The starting design was a 114-residue nanobody (VHH), modelled against C-type lectin domain family 4 member E-like from Clupeocephala, possibly a single domain of that protein. All structures and changes in binding described here were computed, and none was checked by measurement.

Target sequence: MDEWMESGTSLYYLSATEKTWSESRQDCREKGADLVIINTKEEQEFLTSLKANVWIGLTDSVTEGNWNWVDGKPLTTEYWMAGEPNNVKEEDCVEILGPPKNDEKNWNDRSCDYKRKYVCEK

Starting nanobody: QVQLVETGGGLVQPGGSLRLSCTASGFTSDVYLLTWYRQAPGKQRELVAVIFAPLSLINYTDSVRGRFTISRDNTKNMVYLQMNSLKPEDTAVYYCNVFGDNSWGQGTQVTVSS

Here is the predicted structure of the unmutated complex.
Amino acid sequence: MDEWMESGTSLYYLSATEKTWSESRQDCREKGADLVIINTKEEQEFLTSLKANVWIGLTDSVTEGNWNWVDGKPLTTEYWMAGEPNNVKEEDCVEILGPPKNDEKNWNDRSCDYKRKYVCEK
Amino acid sequence: QVQLVETGGGLVQPGGSLRLSCTASGFTSDVYLLTWYRQAPGKQRELVAVIFAPLSLINYTDSVRGRFTISRDNTKNMVYLQMNSLKPEDTAVYYCNVFGDNSWGQGTQVTVSS
Repeated sequence: MDEWMESGTSLYYLSATEKTWSESRQDCREKGADLVIINTKEEQEFLTSLKANVWIGLTDSVTEGNWNWVDGKPLTTEYWMAGEPNNVKEEDCVEILGPPKNDEKNWNDRSCDYKRKYVCEK
Repeated sequence: QVQLVETGGGLVQPGGSLRLSCTASGFTSDVYLLTWYRQAPGKQRELVAVIFAPLSLINYTDSVRGRFTISRDNTKNMVYLQMNSLKPEDTAVYYCNVFGDNSWGQGTQVTVSS
């Protein structure tokens, strides 16, 4: 099975294993990529279709409350689940929640130390 | 509730072609990651191809790359697998499914034999 899924100008890799956010980012960067950045509704829908809890490339660990993508750009379009981000201290990383959460607004902030599958994009 | 029915299998000589069809009903949108799997006798079911139409995202397992083509016709709720240059190793029951779904149809038998 090829590890990378091709879409137009992007390649996506869904991990087989779970890692912390930082370990996930490091694995993506070792593959010449970074954690996924969601730019379009279609990308959000694709990630939701994987039916897994996955890390994405969004964090506020540099400045609490200021969410930035891994490429340094600020958050614009958001897909937070209701009540999120809940601003619990030290929940500085963002995951997409899989089942039973099946709607488009499925982002959750969580401790970066939890282990999740992850999606790389290059 | 999504229902998927596979058709188009048959007996074909090595080097031949077949087109498998997957008819889907119960879809309420086009945001599904659709897959073809196959299972040879005595082996585990393996992923063959995937398509996510909204991004034109397509991938294949290495053993079929360049020979098989997955496509989707959203107007007919159809997913196809065009299989060219068939080899005896492609002999299997082929299944169409939504990624991550554990409910399987009957599949369609493909037999590549001289």

Residues are numbered sequentially along each chain, not by an antibody scheme. The nanobody lay across a target helix and the neighboring strands. Its Val31, Leu33, Phe52, Pro54 and Leu55 met the helix around target Glu42 to Phe46, while its Leu57, Ile58 and Asn59 followed the target's N-terminal segment. Framework Leu47 rested on target Met1, and Phe99 of CDR3 on target Leu50. Each design below altered the template, meaning the best nanobody up to that point.

The first design changed isoleucine 58 to leucine and asparagine 59 to alanine in CDR2. Ile58 had formed a backbone-to-backbone hydrogen bond with target Glu6, while Asn59 had bonded to the backbone of target Trp4 and touched Met5. In this variant, the predicted interaction with the target was strengthened, and it became the template. Leu58 kept the backbone bond, which needs no particular side chain, and Ala59 still touched target Met5. The bond to Trp4 was apparently dispensable, but the contacts did not explain the gain, and neither substitution was tested alone.

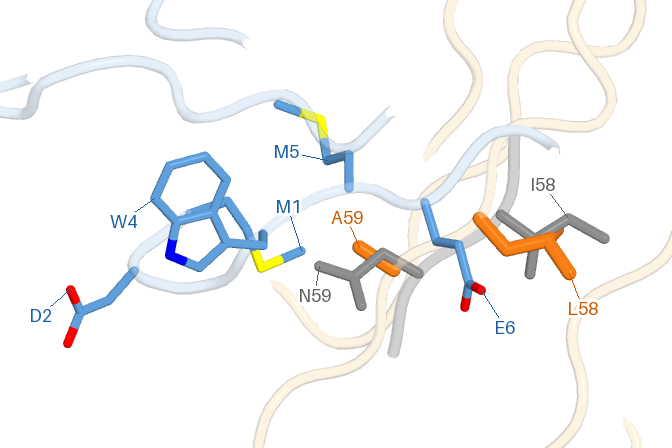
Isoleucine 58 to leucine and asparagine 59 to alanine beside target Trp4, Met5 and Glu6, with old side chains gray, new ones orange and target residues blue. These views use one predicted model apiece and draw its polar contacts as dashes; the text goes by what most predictions agree on, which may be fewer bonds.

Proline 54 to asparagine replaced a CDR2 residue that had rested against target Glu42. It made for a far worse predicted binder, with no reliable placement on the target. Proline restricts the backbone, so its loss may have loosened the turn that presented Leu55 and Leu57.

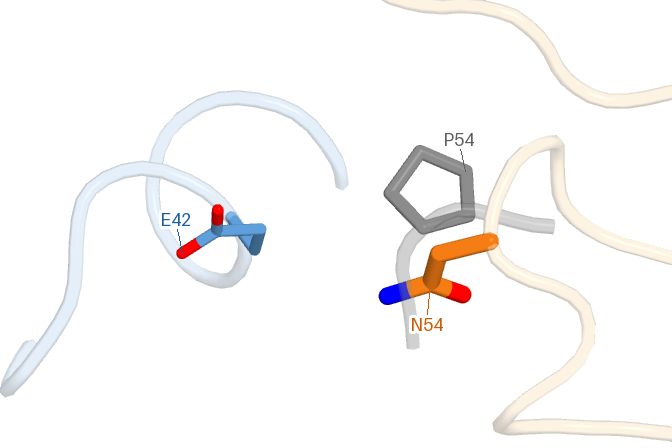
Proline 54 to asparagine, overlaid on the template's pose, with target Glu42.

Leucine 57 to phenylalanine came with leucine 58 to histidine. Leu57 had nestled among target Met5, Ser7, Tyr12 and Phe46, and Leu58 had supplied the backbone bond to Glu6. Following these substitutions, predicted binding was greatly reduced, and the position of the nanobody became uncertain. A rigid ring may have fitted poorly where Leu57 sat, although the histidine could also have contributed.

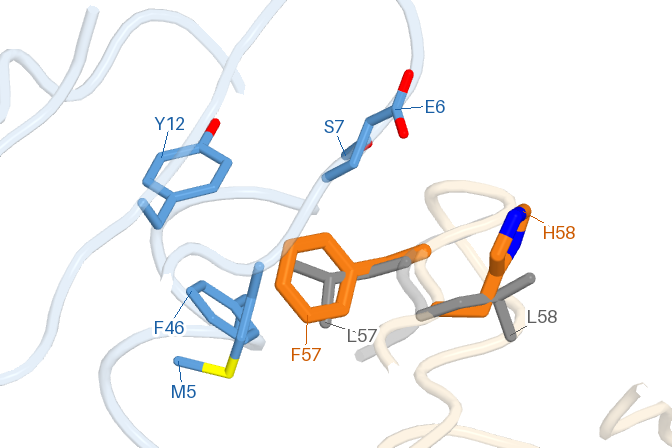
Leucine 57 to phenylalanine and leucine 58 to histidine, with target Met5, Glu6, Ser7, Tyr12 and Phe46.

Leucine 57 to isoleucine moved the branch point of the side chain in that same largely hydrophobic pocket. It appeared to impair predicted binding severely. Ile57 still touched target Ser7 and Phe46 but no longer reached Met5 or Tyr12. Nanobody Pro54 also left target Glu42, and Leu55 left Phe46, losses that a new salt bridge from Arg65 to target Glu6 did not offset. Since the two isomers are similarly hydrophobic, shape probably mattered here.

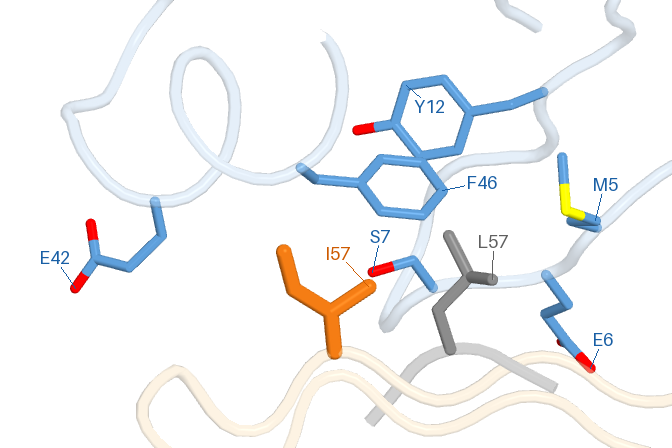
Leucine 57 to isoleucine, with target Met5, Ser7, Tyr12, Glu42 and Phe46.

Leucine 57 to tryptophan put the largest side chain in place of the one touching target Met5, Tyr12 and Phe46. In models of the complex, this variant bound far less favorably than the template and found no dependable pose. The indole was probably too bulky for a space suited to leucine.

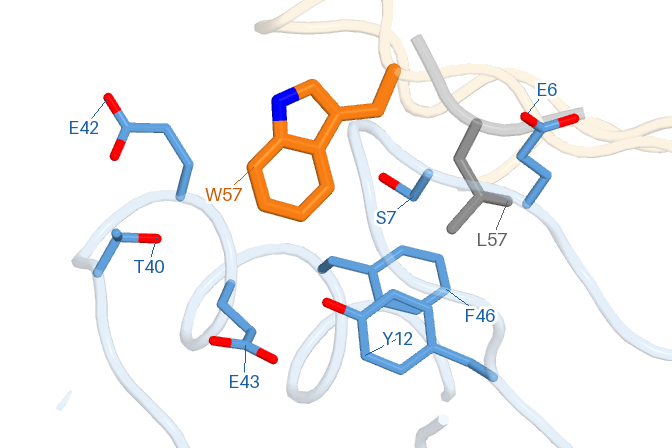
Leucine 57 to tryptophan, with target Ser7, Tyr12, Glu43 and Phe46.

Phenylalanine 52 to asparagine was paired with aspartate 101 to glutamate. Phe52 had lain against target Glu45 and Phe46, whereas Asp101 in CDR3 had only grazed Lys51. As a variant of the template, this was a much weaker predicted binder, and its contacts could not be assigned with confidence. Losing an aromatic surface against the helix seemed a likelier cause than lengthening a peripheral acid, but the two were not separated.

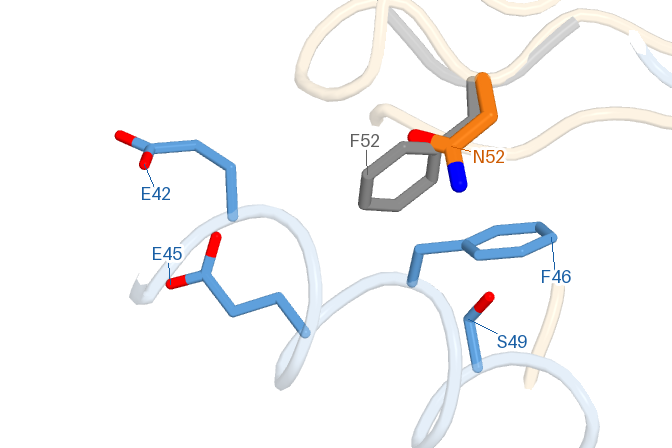
Phenylalanine 52 to asparagine, overlaid on the template's pose, with target Glu45, Phe46 and Ser49.

Glycine 100 to aspartate added a charged side chain at a CDR3 position that had made no consistent contact with the target. The computed interaction was greatly weakened, and no convincing pose emerged. Lost contacts could not account for this. Glycine may have allowed a loop shape that held the neighboring Phe99 against the target.

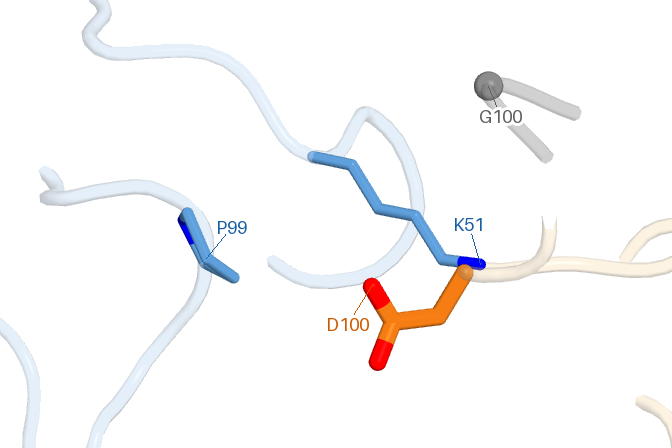
Glycine 100 to aspartate, overlaid on the template's pose, with target Lys51 and Pro99.

Leucine 33 to threonine and leucine 57 to glycine shortened two residues that had both touched target Phe46. Against the target, the pair made for a much poorer predicted binder whose placement was unresolved. Glycine would have emptied the pocket and threonine would have offered less nonpolar surface, though the share of each was unknown.

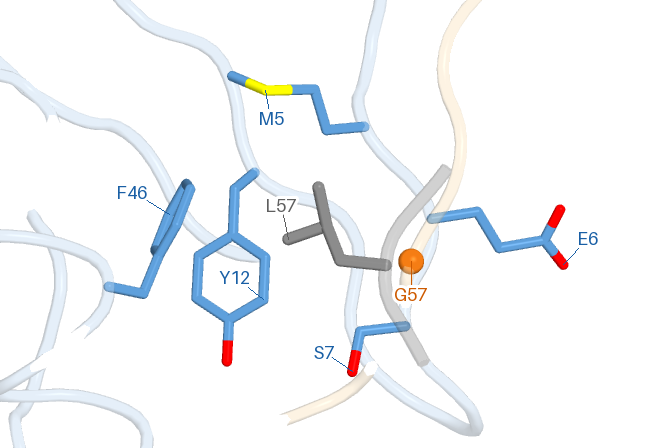
Leucine 57 to glycine, overlaid on the template's pose, with target Met5, Ser7, Tyr12 and Phe46.

Phenylalanine 52 to isoleucine was combined with leucine 55 to tyrosine. Phe52 had covered target Glu45 and Phe46. Leu55 had sat against target Glu42, Glu43 and Phe46, with a backbone hydrogen bond to Ser7. Following these substitutions, modelled binding fell sharply, leaving no trustworthy pose. Both positions still carried sizeable nonpolar surfaces, which suggested that the helix needed a particular fit at one or both.

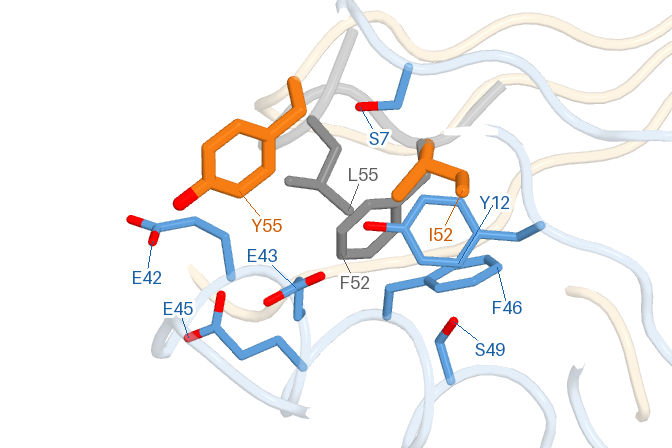
Phenylalanine 52 to isoleucine and leucine 55 to tyrosine, overlaid on the template's pose, with target Glu42, Glu43, Glu45 and Phe46.

Leucine 33 to proline and leucine 55 to phenylalanine altered a CDR1 and a CDR2 contact with target Phe46. Together they appeared to impair predicted binding heavily, and the complex was poorly defined. Proline, lacking a backbone NH, may have disturbed the structure around CDR1, or the ring at 55 may have crowded the helix.

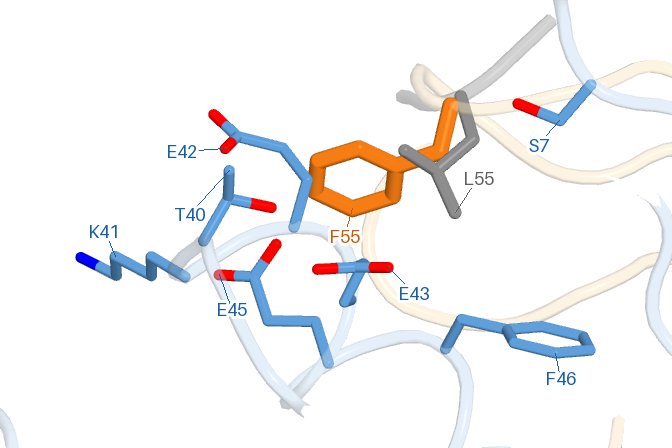
Leucine 55 to phenylalanine, overlaid on the template's pose, with target Ser7, Glu42, Glu43 and Phe46.

Leucine 57 to tyrosine placed a hydroxyl-bearing ring where leucine had met target Met5, Ser7, Tyr12 and Phe46. In the models, the variant bound far less favorably than the template and could not be placed reliably. Like the tryptophan result, this suggested that the pocket did not accommodate aromatic rings, despite having them in its own lining.

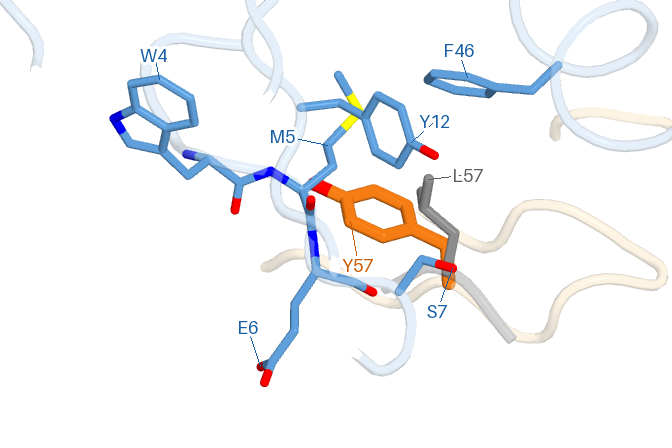
Leucine 57 to tyrosine, overlaid on the template's pose, with target Met5, Ser7, Tyr12 and Phe46.

Leucine 55 to phenylalanine was next joined by leucine 57 to arginine, changing two residues that had shared target Ser7 and Phe46. This variant of the template was predicted to be a far weaker binder, without a settled pose. Burying a charge among nonpolar residues would probably have been costly, but the phenylalanine could not be excluded as a cause.

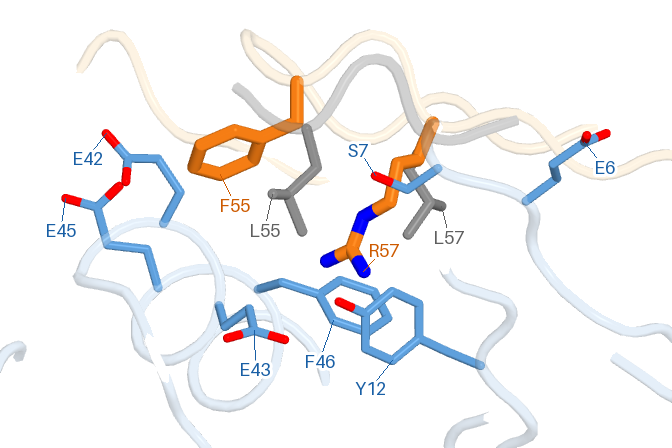
Leucine 55 to phenylalanine and leucine 57 to arginine, overlaid on the template's pose, with target Ser7, Tyr12 and Phe46.

Phenylalanine 52 to arginine and leucine 55 to lysine introduced positive charges where the old residues had touched target Glu42, Glu43, Glu45 and Phe46. In this variant, the predicted interaction was much weakened, and no credible arrangement was found. Although the helix was acidic, any charge attraction apparently failed to replace the nonpolar packing around Phe46.

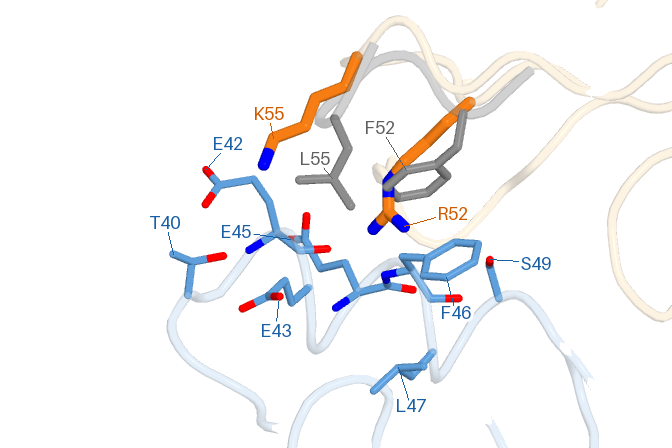
Phenylalanine 52 to arginine and leucine 55 to lysine, overlaid on the template's pose, with target Glu42, Glu43, Glu45 and Phe46.

Leucine 55 to tyrosine was then made alone, at the position between target Ser7 and the helix. It made for a far worse predicted binder, again with an uncertain pose. Tyrosine was thus damaging even with Phe52 intact, perhaps because its ring displaced the loop and its backbone bond to target Ser7.

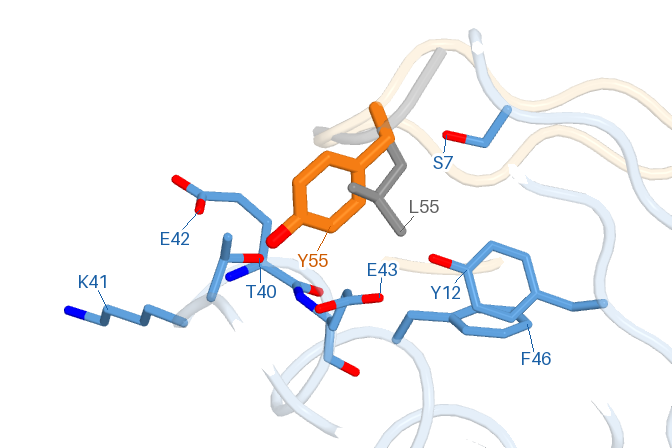
Leucine 55 to tyrosine, overlaid on the template's pose, with target Ser7, Glu42, Glu43 and Phe46.

Valine 50 to leucine lengthened a CDR2 side chain that had touched target Met1. Following this substitution, predicted binding was enhanced, and the design became the template. Nanobody Leu50 kept the Met1 contact and also reached target Met5, although Leu33 lost its contact with target Phe46. The extra carbon probably improved packing against the flexible, nonpolar methionines.

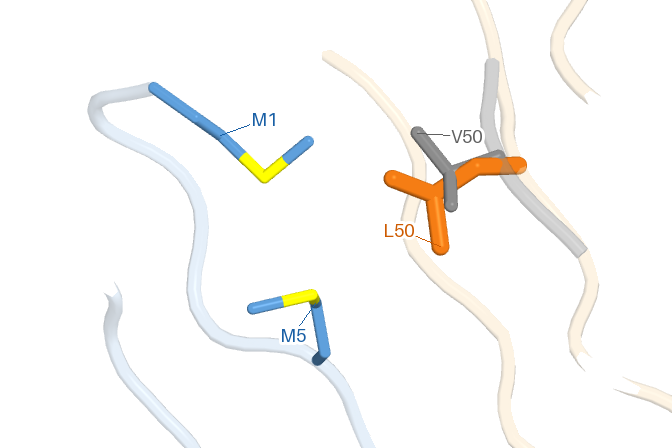
Valine 50 to leucine, with target Met1 and Met5.

Valine 31 to serine replaced a CDR1 residue that had leaned on target Glu45. It appeared to improve predicted binding and was carried forward. Ser31 stayed against Glu45 and added a hydrogen bond to it. A small hydroxyl group likely suited the carboxylate better than valine's methyl groups had.

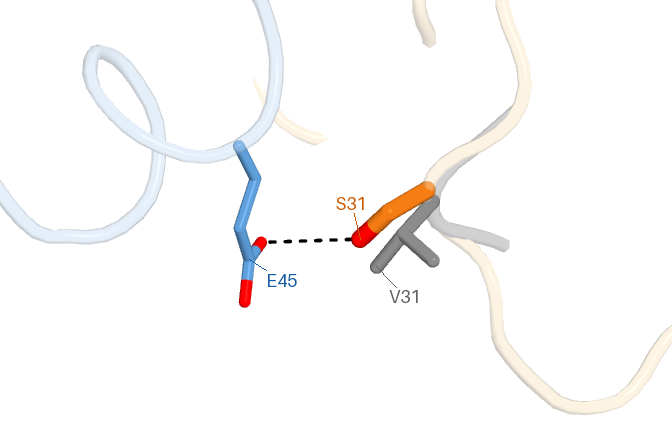
Valine 31 to serine, with target Glu45.

This last design was the best overall. It carried Ser31, Leu50, Leu58 and Ala59, had a confidently modelled interface, and was predicted to bind far better than the starting nanobody.

Final nanobody: QVQLVETGGGLVQPGGSLRLSCTASGFTSDSYLLTWYRQAPGKQRELVALIFAPLSLLAYTDSVRGRFTISRDNTKNMVYLQMNSLKPEDTAVYYCNVFGDNSWGQGTQVTVSS

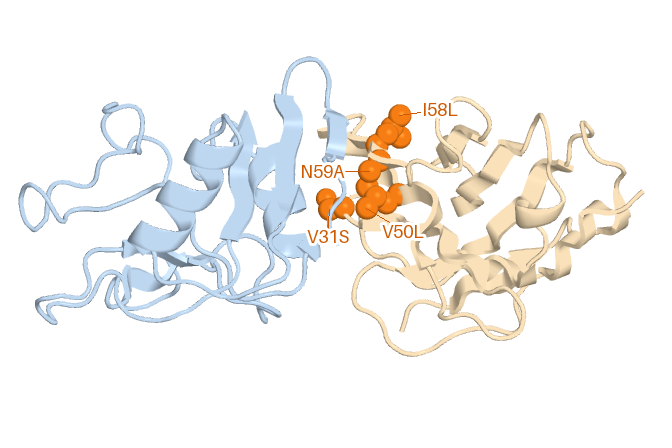
The final complex, with the target pale blue, the nanobody pale orange and the side chains that differ from the start as orange spheres.

For this target, the predictions favored a closely fitted, nonpolar CDR2 around target Phe46. That meant Leu57 in the pocket by target Met5 and Tyr12, Leu55 and Phe52 against the helix, and Pro54 in the turn, with backbone bonds from positions 55 and 58 to target Ser7 and Glu6. They also favored leucine at nanobody position 50 against the target methionines, a small hydrogen-bond donor at 31 facing target Glu45, and, as a pair, Leu58 with Ala59. In the final model, nanobody Phe99 covered target Leu14 and Leu50, while Arg65 and Asp101 formed salt bridges with target Glu3 and Lys51, though nanobody Asp62 lay near the like charge of Glu3.

The predictions argued against isoleucine, tyrosine or tryptophan at 57, tyrosine at 55, asparagine at 54 and aspartate in place of Gly100. Replacements of Phe52 or Leu33, and positive charges at 52, 55 or 57, also fared poorly, but were seen only in paired substitutions.